# Varying a nanobody against RsfS

The target is the bacterial ribosomal silencing factor RsfS: MVDSELLVTRAIQIAHDKKAENVKVLDVSERIQIADYFVICTVQNRRQAQAICSEIDYEMKHSKVPKARIEGFDSGWWILLDYDIVVIHVFHEEARDYYDLESLWADATDITERFASALDAPAAKSDDEANRD

The starting nanobody, numbered sequentially along its chain: QVQLVESGGGLVQAGASLRLSCAASGSISDSPGGIMGWYRQAPGKQRELVAAIILGYGLTNYADSVKGRFTISRDRAKNMVYLQMNSLKPEDTAVYYCNFVNPKEDGPRESWGQGTQVTVSS

In silico complex, binder last:
């Protein structure tokens, strides 16, 4: 019983706290039978992408969310975390530009404003992650 | 490795339609973040994007020059991606290439087909 809006909220807060840019939430439920939301963000380098992915994975484990299918982690070019009802995309800035990826979601409904309060606040309880290897 | 084979090219008159097909082999069908694209290259020009689709989610993008005339689609059961090209114009004449962008670390980031010729006569 995964609350998709809570999952999105946690993911975008983590992305924002780790300085991701162009964070967006798309409603894809009318276009894709198995997913409600895409979360999309842009990063400047591989380490930033991997850090966001690892923190999201950690937070969802603590929230008893089943583990995502994760693709692209090692390269950091485009990391996908597939939690079934929510799919999170972490794009390197160059990947976004190379494939004109801004256009890929232009037809989906942008619902980022529904989550605006999460973008204004830092992620809570991040001190434990600082001590982890 | 993903292998890509294009088909469906040919010579047609302006205003006609063609459907290009791209058959993919390998693990592409279990890569929901993978992107299939159609690119084209006319003589003396750089290769340009025509259309792209995210395989697992069906989100699409088109070059402005083909919007409303071309449609990219997929057949999940057959592991095929199509480009339906309607209202063809002489400026659509090019070699059309299928491309796959792999989101995983288990092979090349990009794979390309060998191309199929489309020629549109006036």
């Amino acid at each position: 019983m995964v609350d998709s809006e809570l999952l999105v909220t946690r993911a975008i807060q983590i992305a924002h706290d780790k300085k991701a840019e162009n964070v967006k939430v798309l409603d894809v439920s009318e276009r894709i039978q198995i997913a409600d939301y895409f979360v999309i963000c842009t990063v400047q380098n591989r380490r930033q992408a991997q850090a966001i992915c690892s923190e999201i994975d950690y937070e969802m484990k603590h929230s008893k969310v089943p583990k995502a299918r994760i693709e692209g982690f090692d390269s950091g070019w485009w990391i996908l975390l597939d939690y079934d009802i929510v799919v999170i995309h972490v794009f390197h800035e160059e990947a976004r530009d190379y494939y004109d990826l801004e256009s890929l979601w232009a037809d989906a409904t942008d619902i980022t404003e529904r989550f605006a309060s999460a973008l204004d606040a830092p992620a809570a309880k991040s001190d434990d992650e600082a001590n982890r290897d | 490795q993903v292998q890509l084979v294009e088909s469906g090219g040919g010579l047609v008159q302006a205003g006609a339609s063609l459907r290009l097909s791209c058959a993919a082999s390998g693990s592409i069908s279990d890569s929901p973040g993978g992107i299939m694209g159609w690119y084209r290259q006319a003589p003396g020009k750089q290769r340009e994007l025509v259309a792209a689709i995210i395989l697992g989610y069906g989100l699409t993008n088109y070059a402005d020059s083909v919007k409303g005339r071309f449609t990219i689609s997929r057949d999940r059961a057959k592991n095929m991606v199509y480009l339906q090209m309607n209202s063809l114009k002489p400026e659509d004449t090019a070699v059309y290439y299928c491309n796959f962008v792999n989101p995983k670390e288990d092979g090349p980031r990009e794979s390309w087909g060998q191309g199929t010729q489309v020629t549109v006569s006036s």

All structures and effects on binding described here were computed, not measured.

## Mutant 1: P32S/Y57S/G58N

These changes fell in the nanobody's CDR1 (P32) and CDR2 (Y57, G58). The starting design could not be placed reliably on RsfS, so the old residues had no assignable partners. Predicted binding was essentially unchanged. The mutant's placement was just as uncertain, and the parent stayed.

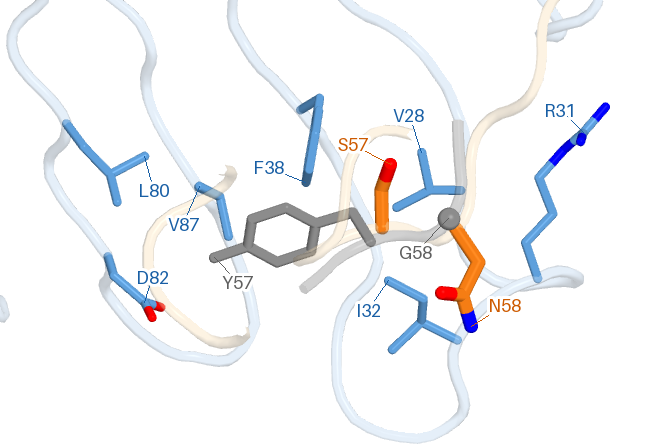
Y57S and G58N near target I32, F38 and D82, with old side chains in gray, new ones in orange and target residues in blue. Dashes in these pictures mark polar contacts in a single prediction; only those that persist from model to model count as bonds in the text.

## Mutant 2: A52T/I54T/L59R

A52, I54 and L59, all in CDR2, likewise had no defined contacts. Replacing them with polar residues was predicted to diminish binding. Lost hydrophobic surface may have mattered, but without a trustworthy complex that remained a guess.

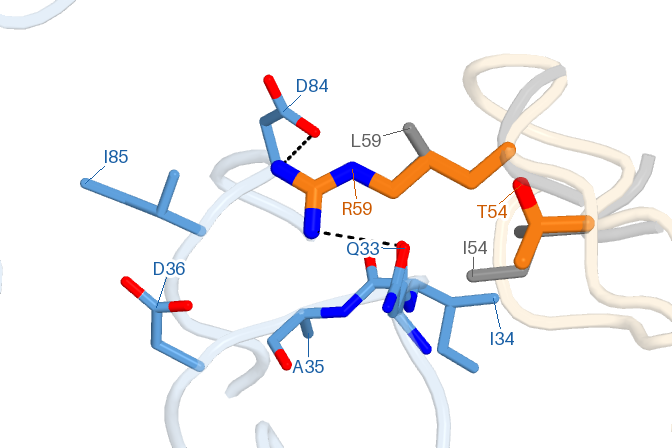
L59R and I54T near target Q33, I34 and D36, with the old binder laid onto the new pose.

## Mutant 3: S31R/I54Y

Larger side chains replaced S31 in CDR1 and I54 in CDR2, neither of which had known partners. This mutant was a better predicted binder and became the parent.

A well-defined complex emerged. Y54 lay against target F38, W78, H89 and W105 and hydrogen-bonded to H89, while R31 made no consistent contact. Tyrosine suits such an aromatic pocket, offering both a flat ring and a hydroxyl. It was the likelier contributor, although the changes were not separated.

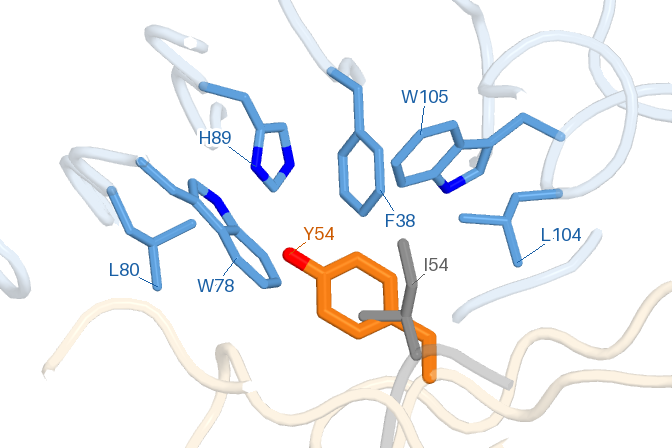
I54Y among target F38, W78, H89 and W105.

## Mutant 4: P32E/T60F/V101Y

In the parent, P32 rested on target E71 and L80, T60 in CDR2 had no regular partner, and V101 in CDR3 contacted target W78 and Y99. Together, the changes were predicted to destabilize the complex severely, and no reliable pose remained. Glutamate may have been repelled by E71, or tyrosine may have crowded the valine's site.

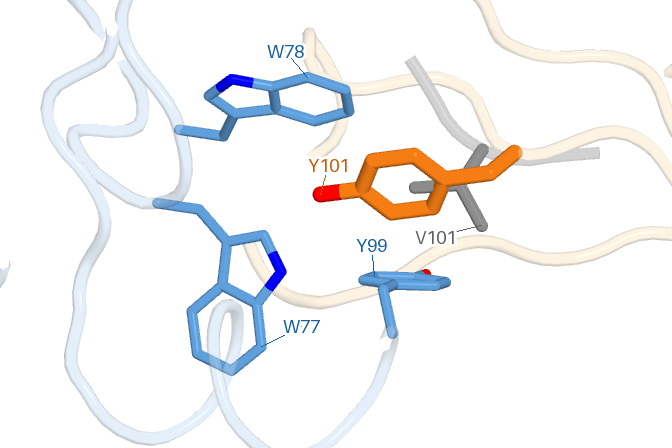
V101Y beside target W77, W78 and Y99.

## Mutant 5: Y57Q

Y57 in CDR2 covered target I32, I34, F38 and V87 and hydrogen-bonded to D82. Glutamine alone was predicted to weaken binding, and the placement became uncertain. An amide can form hydrogen bonds, but probably could not replace the ring on this hydrophobic patch.

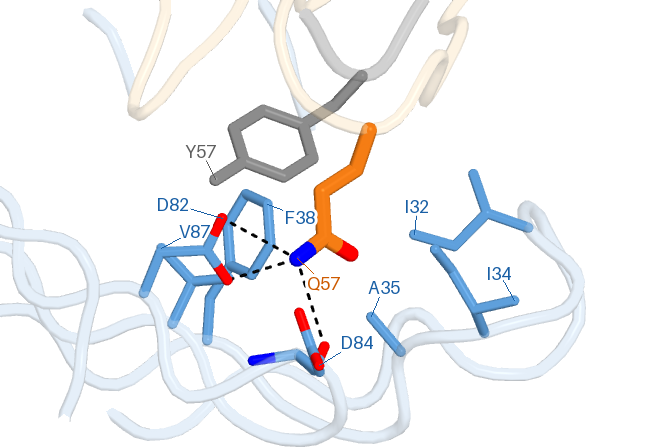
Y57Q near target I32, I34, F38, D82 and V87.

## Mutant 6: G33T/L59E

G33 in CDR1 grazed target E71, W78 and L80, while L59 leaned on target R31, I32 and W105. Predicted binding fell sharply, and the docking was no longer dependable. Despite the nearby arginine, putting a carboxylate against I32 and W105 was plausibly costly, though the threonine may have shared the blame.

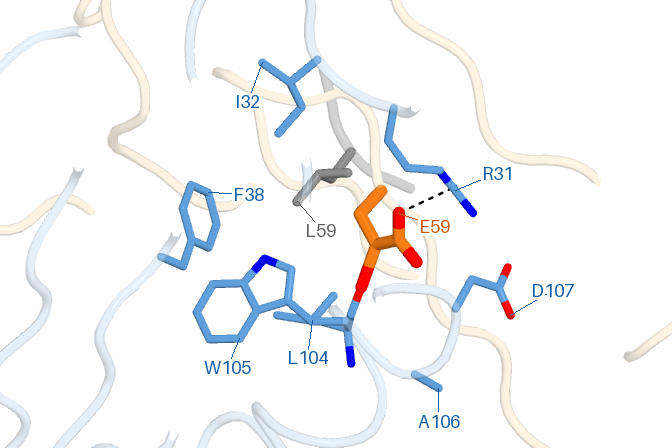
L59E near target R31, I32 and W105.

## Mutant 7: V101D/D106S

Both changes were in CDR3, where V101 sat against target W78 and Y99 and D106 just reached target S75. The result was a much poorer predicted binder with no settled position. Aspartate seemed the likelier cause, since it put a charge where a nonpolar side chain had met aromatic rings.

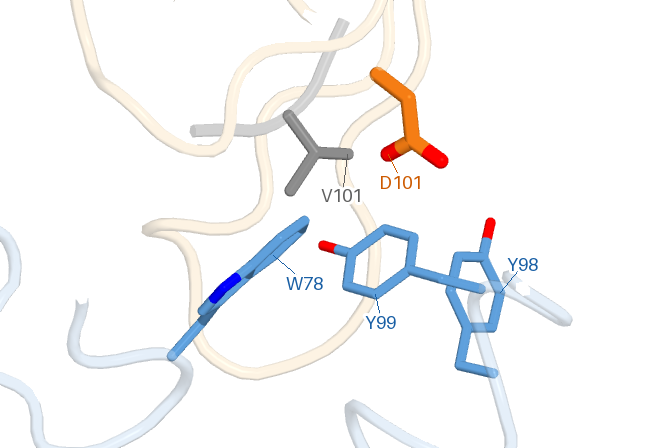
V101D near target W78, Y98 and Y99.

## Mutant 8: I35P/G107S

I35 in CDR1 contacted target W78 and L104, and the backbone of G107 in CDR3 hydrogen-bonded to target W77. The pair was predicted to weaken binding greatly, leaving the complex ill defined. Either introducing proline or removing glycine restricts the backbone, so either could have distorted a contacting loop.

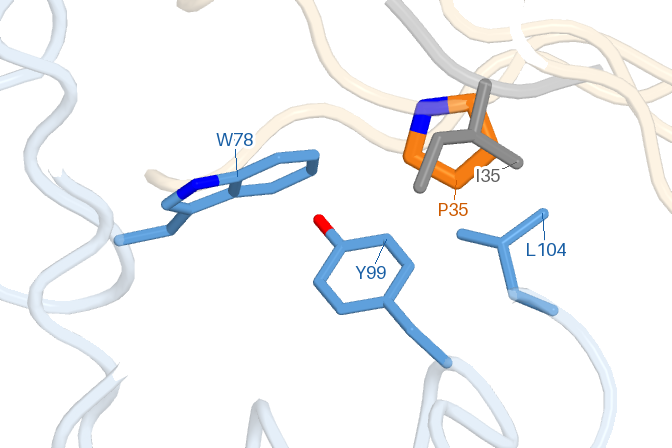
I35P beside target W78, Y99 and L104.

## Mutant 9: G56A/N102R/P103N

G56 in CDR2 brushed target I34. In CDR3, N102 brushed target W78, and P103 lay against target E71, W78 and L80. Predicted binding improved, and all three changes were carried forward.

N103 kept contact with W78 and hydrogen-bonded to its backbone, whereas A56 remained marginal and R102 had no lasting partner. Elsewhere, the G33 backbone bonded to target E71 and P108 met target Y99, although packing was lost between Y54 and target H89 and between E110 and target Y98. The asparagine's hydrogen bond offered a plausible explanation, but was not tested alone.

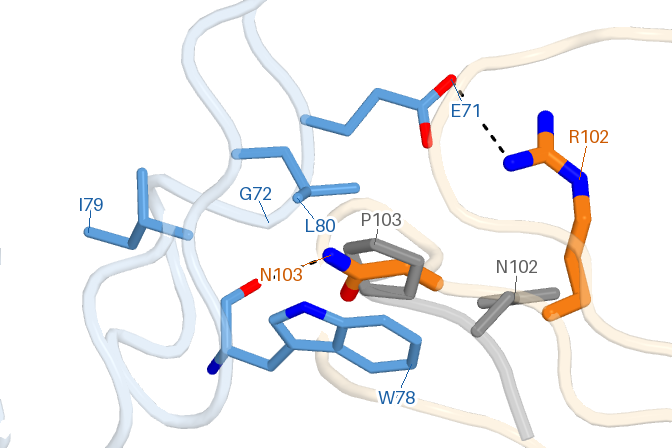
P103N and N102R near target E71, G72, W78 and L80.

## Mutant 10: P32L

P32 now rested against target R69 and E71. Leucine was predicted to boost binding substantially, and this mutant became the parent.

L32 kept those partners, reached target L80 and D82, and formed a backbone hydrogen bond to E71. Y54 regained its packing against target H89 while leaving W105, and the P108 backbone bonded to target Y99. Leucine probably helped both by covering more of the target's sheet and by providing the backbone NH that proline lacks.

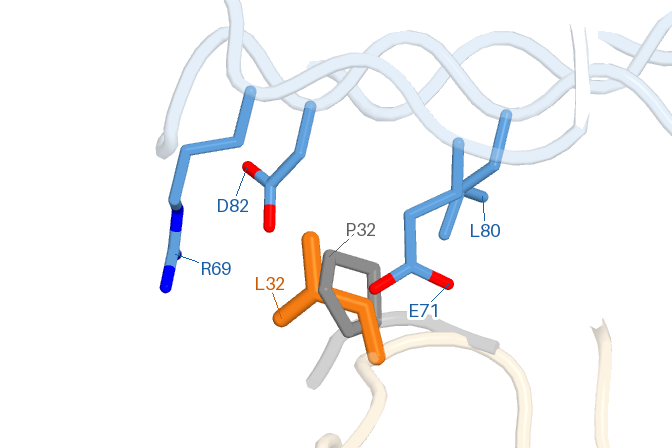
P32L against target R69, E71, L80 and D82.

## Mutant 11: N103F

N103 touched target W78 and hydrogen-bonded to its backbone. Phenylalanine was predicted to destabilize the complex markedly, and no convincing pose survived. The ring could not make that bond and was probably too bulky for a site that had accommodated proline and asparagine.

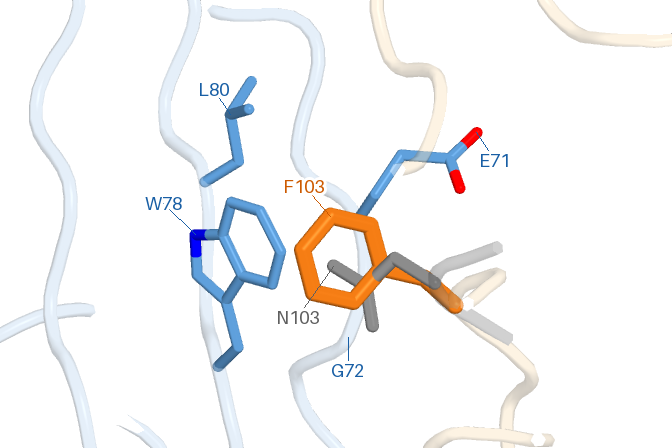
N103F near target E71, G72, W78 and L80.

## Mutant 12: D106T

D106 made only glancing contact with target S75, and was changed alone to threonine. Predicted binding was reduced.

T106 had no persistent partner, and E105 lost its hydrogen bond to the target G72 backbone. L32 lost target D82, while Y54 traded target L104 for W105. The aspartate's own contact hardly explained this; it may have helped shape CDR3.

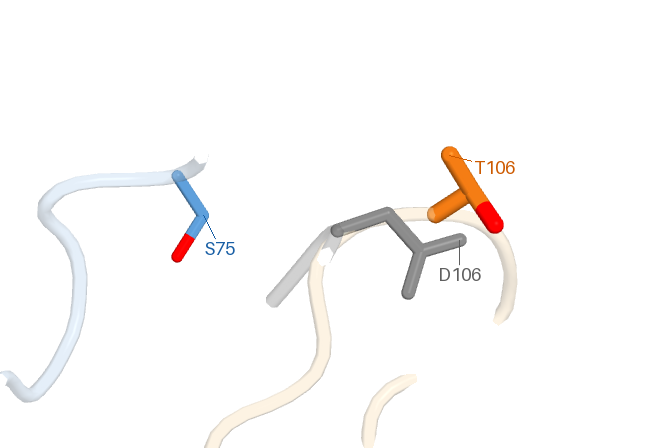
D106T beside target S75.

## Mutant 13: K104E/R109Y

These CDR3 residues were peripheral, with K104 skimming target G72 and S75 and R109 skimming target Y99. Predicted binding stayed about the same, and the parent was retained.

The E104 backbone bonded to S75, while Y109 remained marginal. N103 gained a hydrogen bond to target E71, and E105 and E110 settled against target G72 and Y98, respectively. However, P108 lost its contacts with target W78 and Y99, so gains and losses may have cancelled.

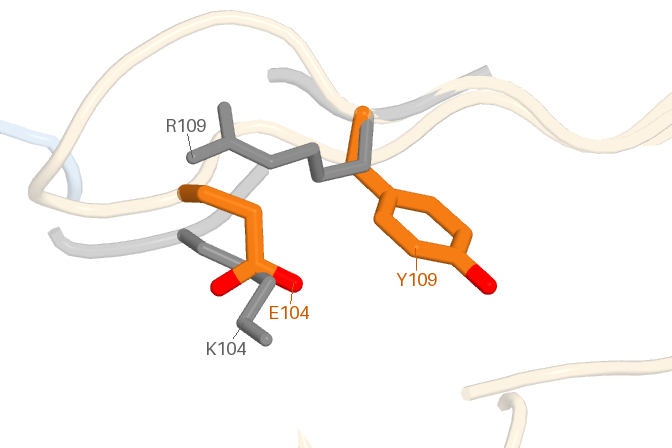
K104E and R109Y, with no target residue close enough to be drawn.

## Mutant 14: G33L/Y54P

G33 hydrogen-bonded through its backbone to target E71. Y54 nestled among target F38, W78, H89 and L104, bonding to H89. This mutant was a far poorer predicted binder and could not be positioned with confidence. Removing the ring and hydroxyl from the aromatic pocket was the likeliest cause, though leucine may have added crowding.

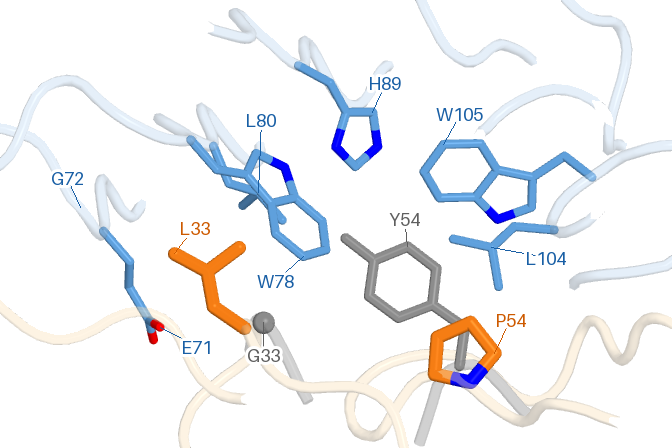
G33L and Y54P near target E71, W78, H89 and L104.

## Mutant 15: G33I/V101L

Larger aliphatic residues replaced G33, with its backbone bond to target E71, and V101, which contacted target Y99. The changes were predicted to diminish binding.

I33 kept the bond and pressed against target E71, W78 and L80, while L101 touched both Y98 and Y99. But L32 lost target D82, Y54 exchanged target L104 for W105, and Y57 moved from target I34 to I32. The added bulk may have nudged these neighbors out of better positions.

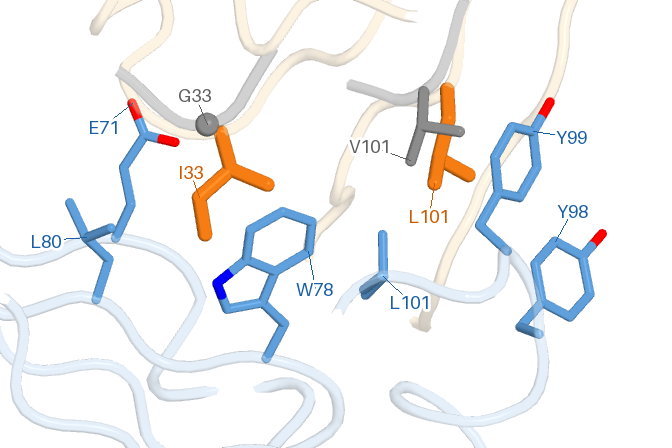
G33I and V101L near target E71, W78, L80, Y98 and Y99.

## The final design and what RsfS favors

The best design was mutant 10, carrying S31R/P32L/I54Y/G56A/N102R/P103N. It was a far better predicted binder than the start, with a confidently modelled interface.

Its sequence: QVQLVESGGGLVQAGASLRLSCAASGSISDRLGGIMGWYRQAPGKQRELVAAIYLAYGLTNYADSVKGRFTISRDRAKNMVYLQMNSLKPEDTAVYYCNFVRNKEDGPRESWGQGTQVTVSS

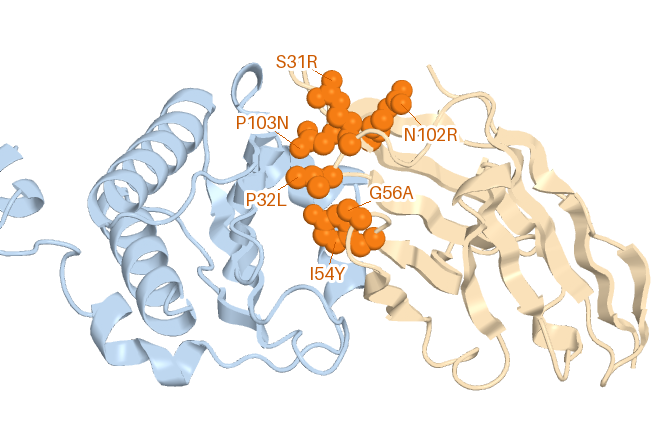
The final complex, with the target in pale blue, the binder in pale orange and side chains that differ from the start as orange spheres.

The predictions favored covering the target's hydrophobic sheet around F38, W78 and L80 while pairing with nearby polar groups. Single changes supported leucine at binder position 32, with its backbone bond to target E71; tyrosine at 57, spanning a hydrophobic patch and bonding to target D82; asparagine at 103, bonding to the target W78 backbone; and aspartate at 106, perhaps for loop shape.

Evidence from combined changes favored tyrosine at 54 in the pocket by target H89, modest aliphatic side chains at 35, 59 and 101, and glycine at 33. In the model, binder P108 and E110 also engaged target Y99, and framework K67 formed a salt bridge with target D107.

The predictions argued against stripping the rings from 54 or 57, placing acids at 32, 59 or 101, introducing proline at 35, and adding bulk at 33, 101 or 103, though only the losses at 57 and 103 among these were isolated. Extra contacts at a changed residue did not by themselves make a better predicted binder.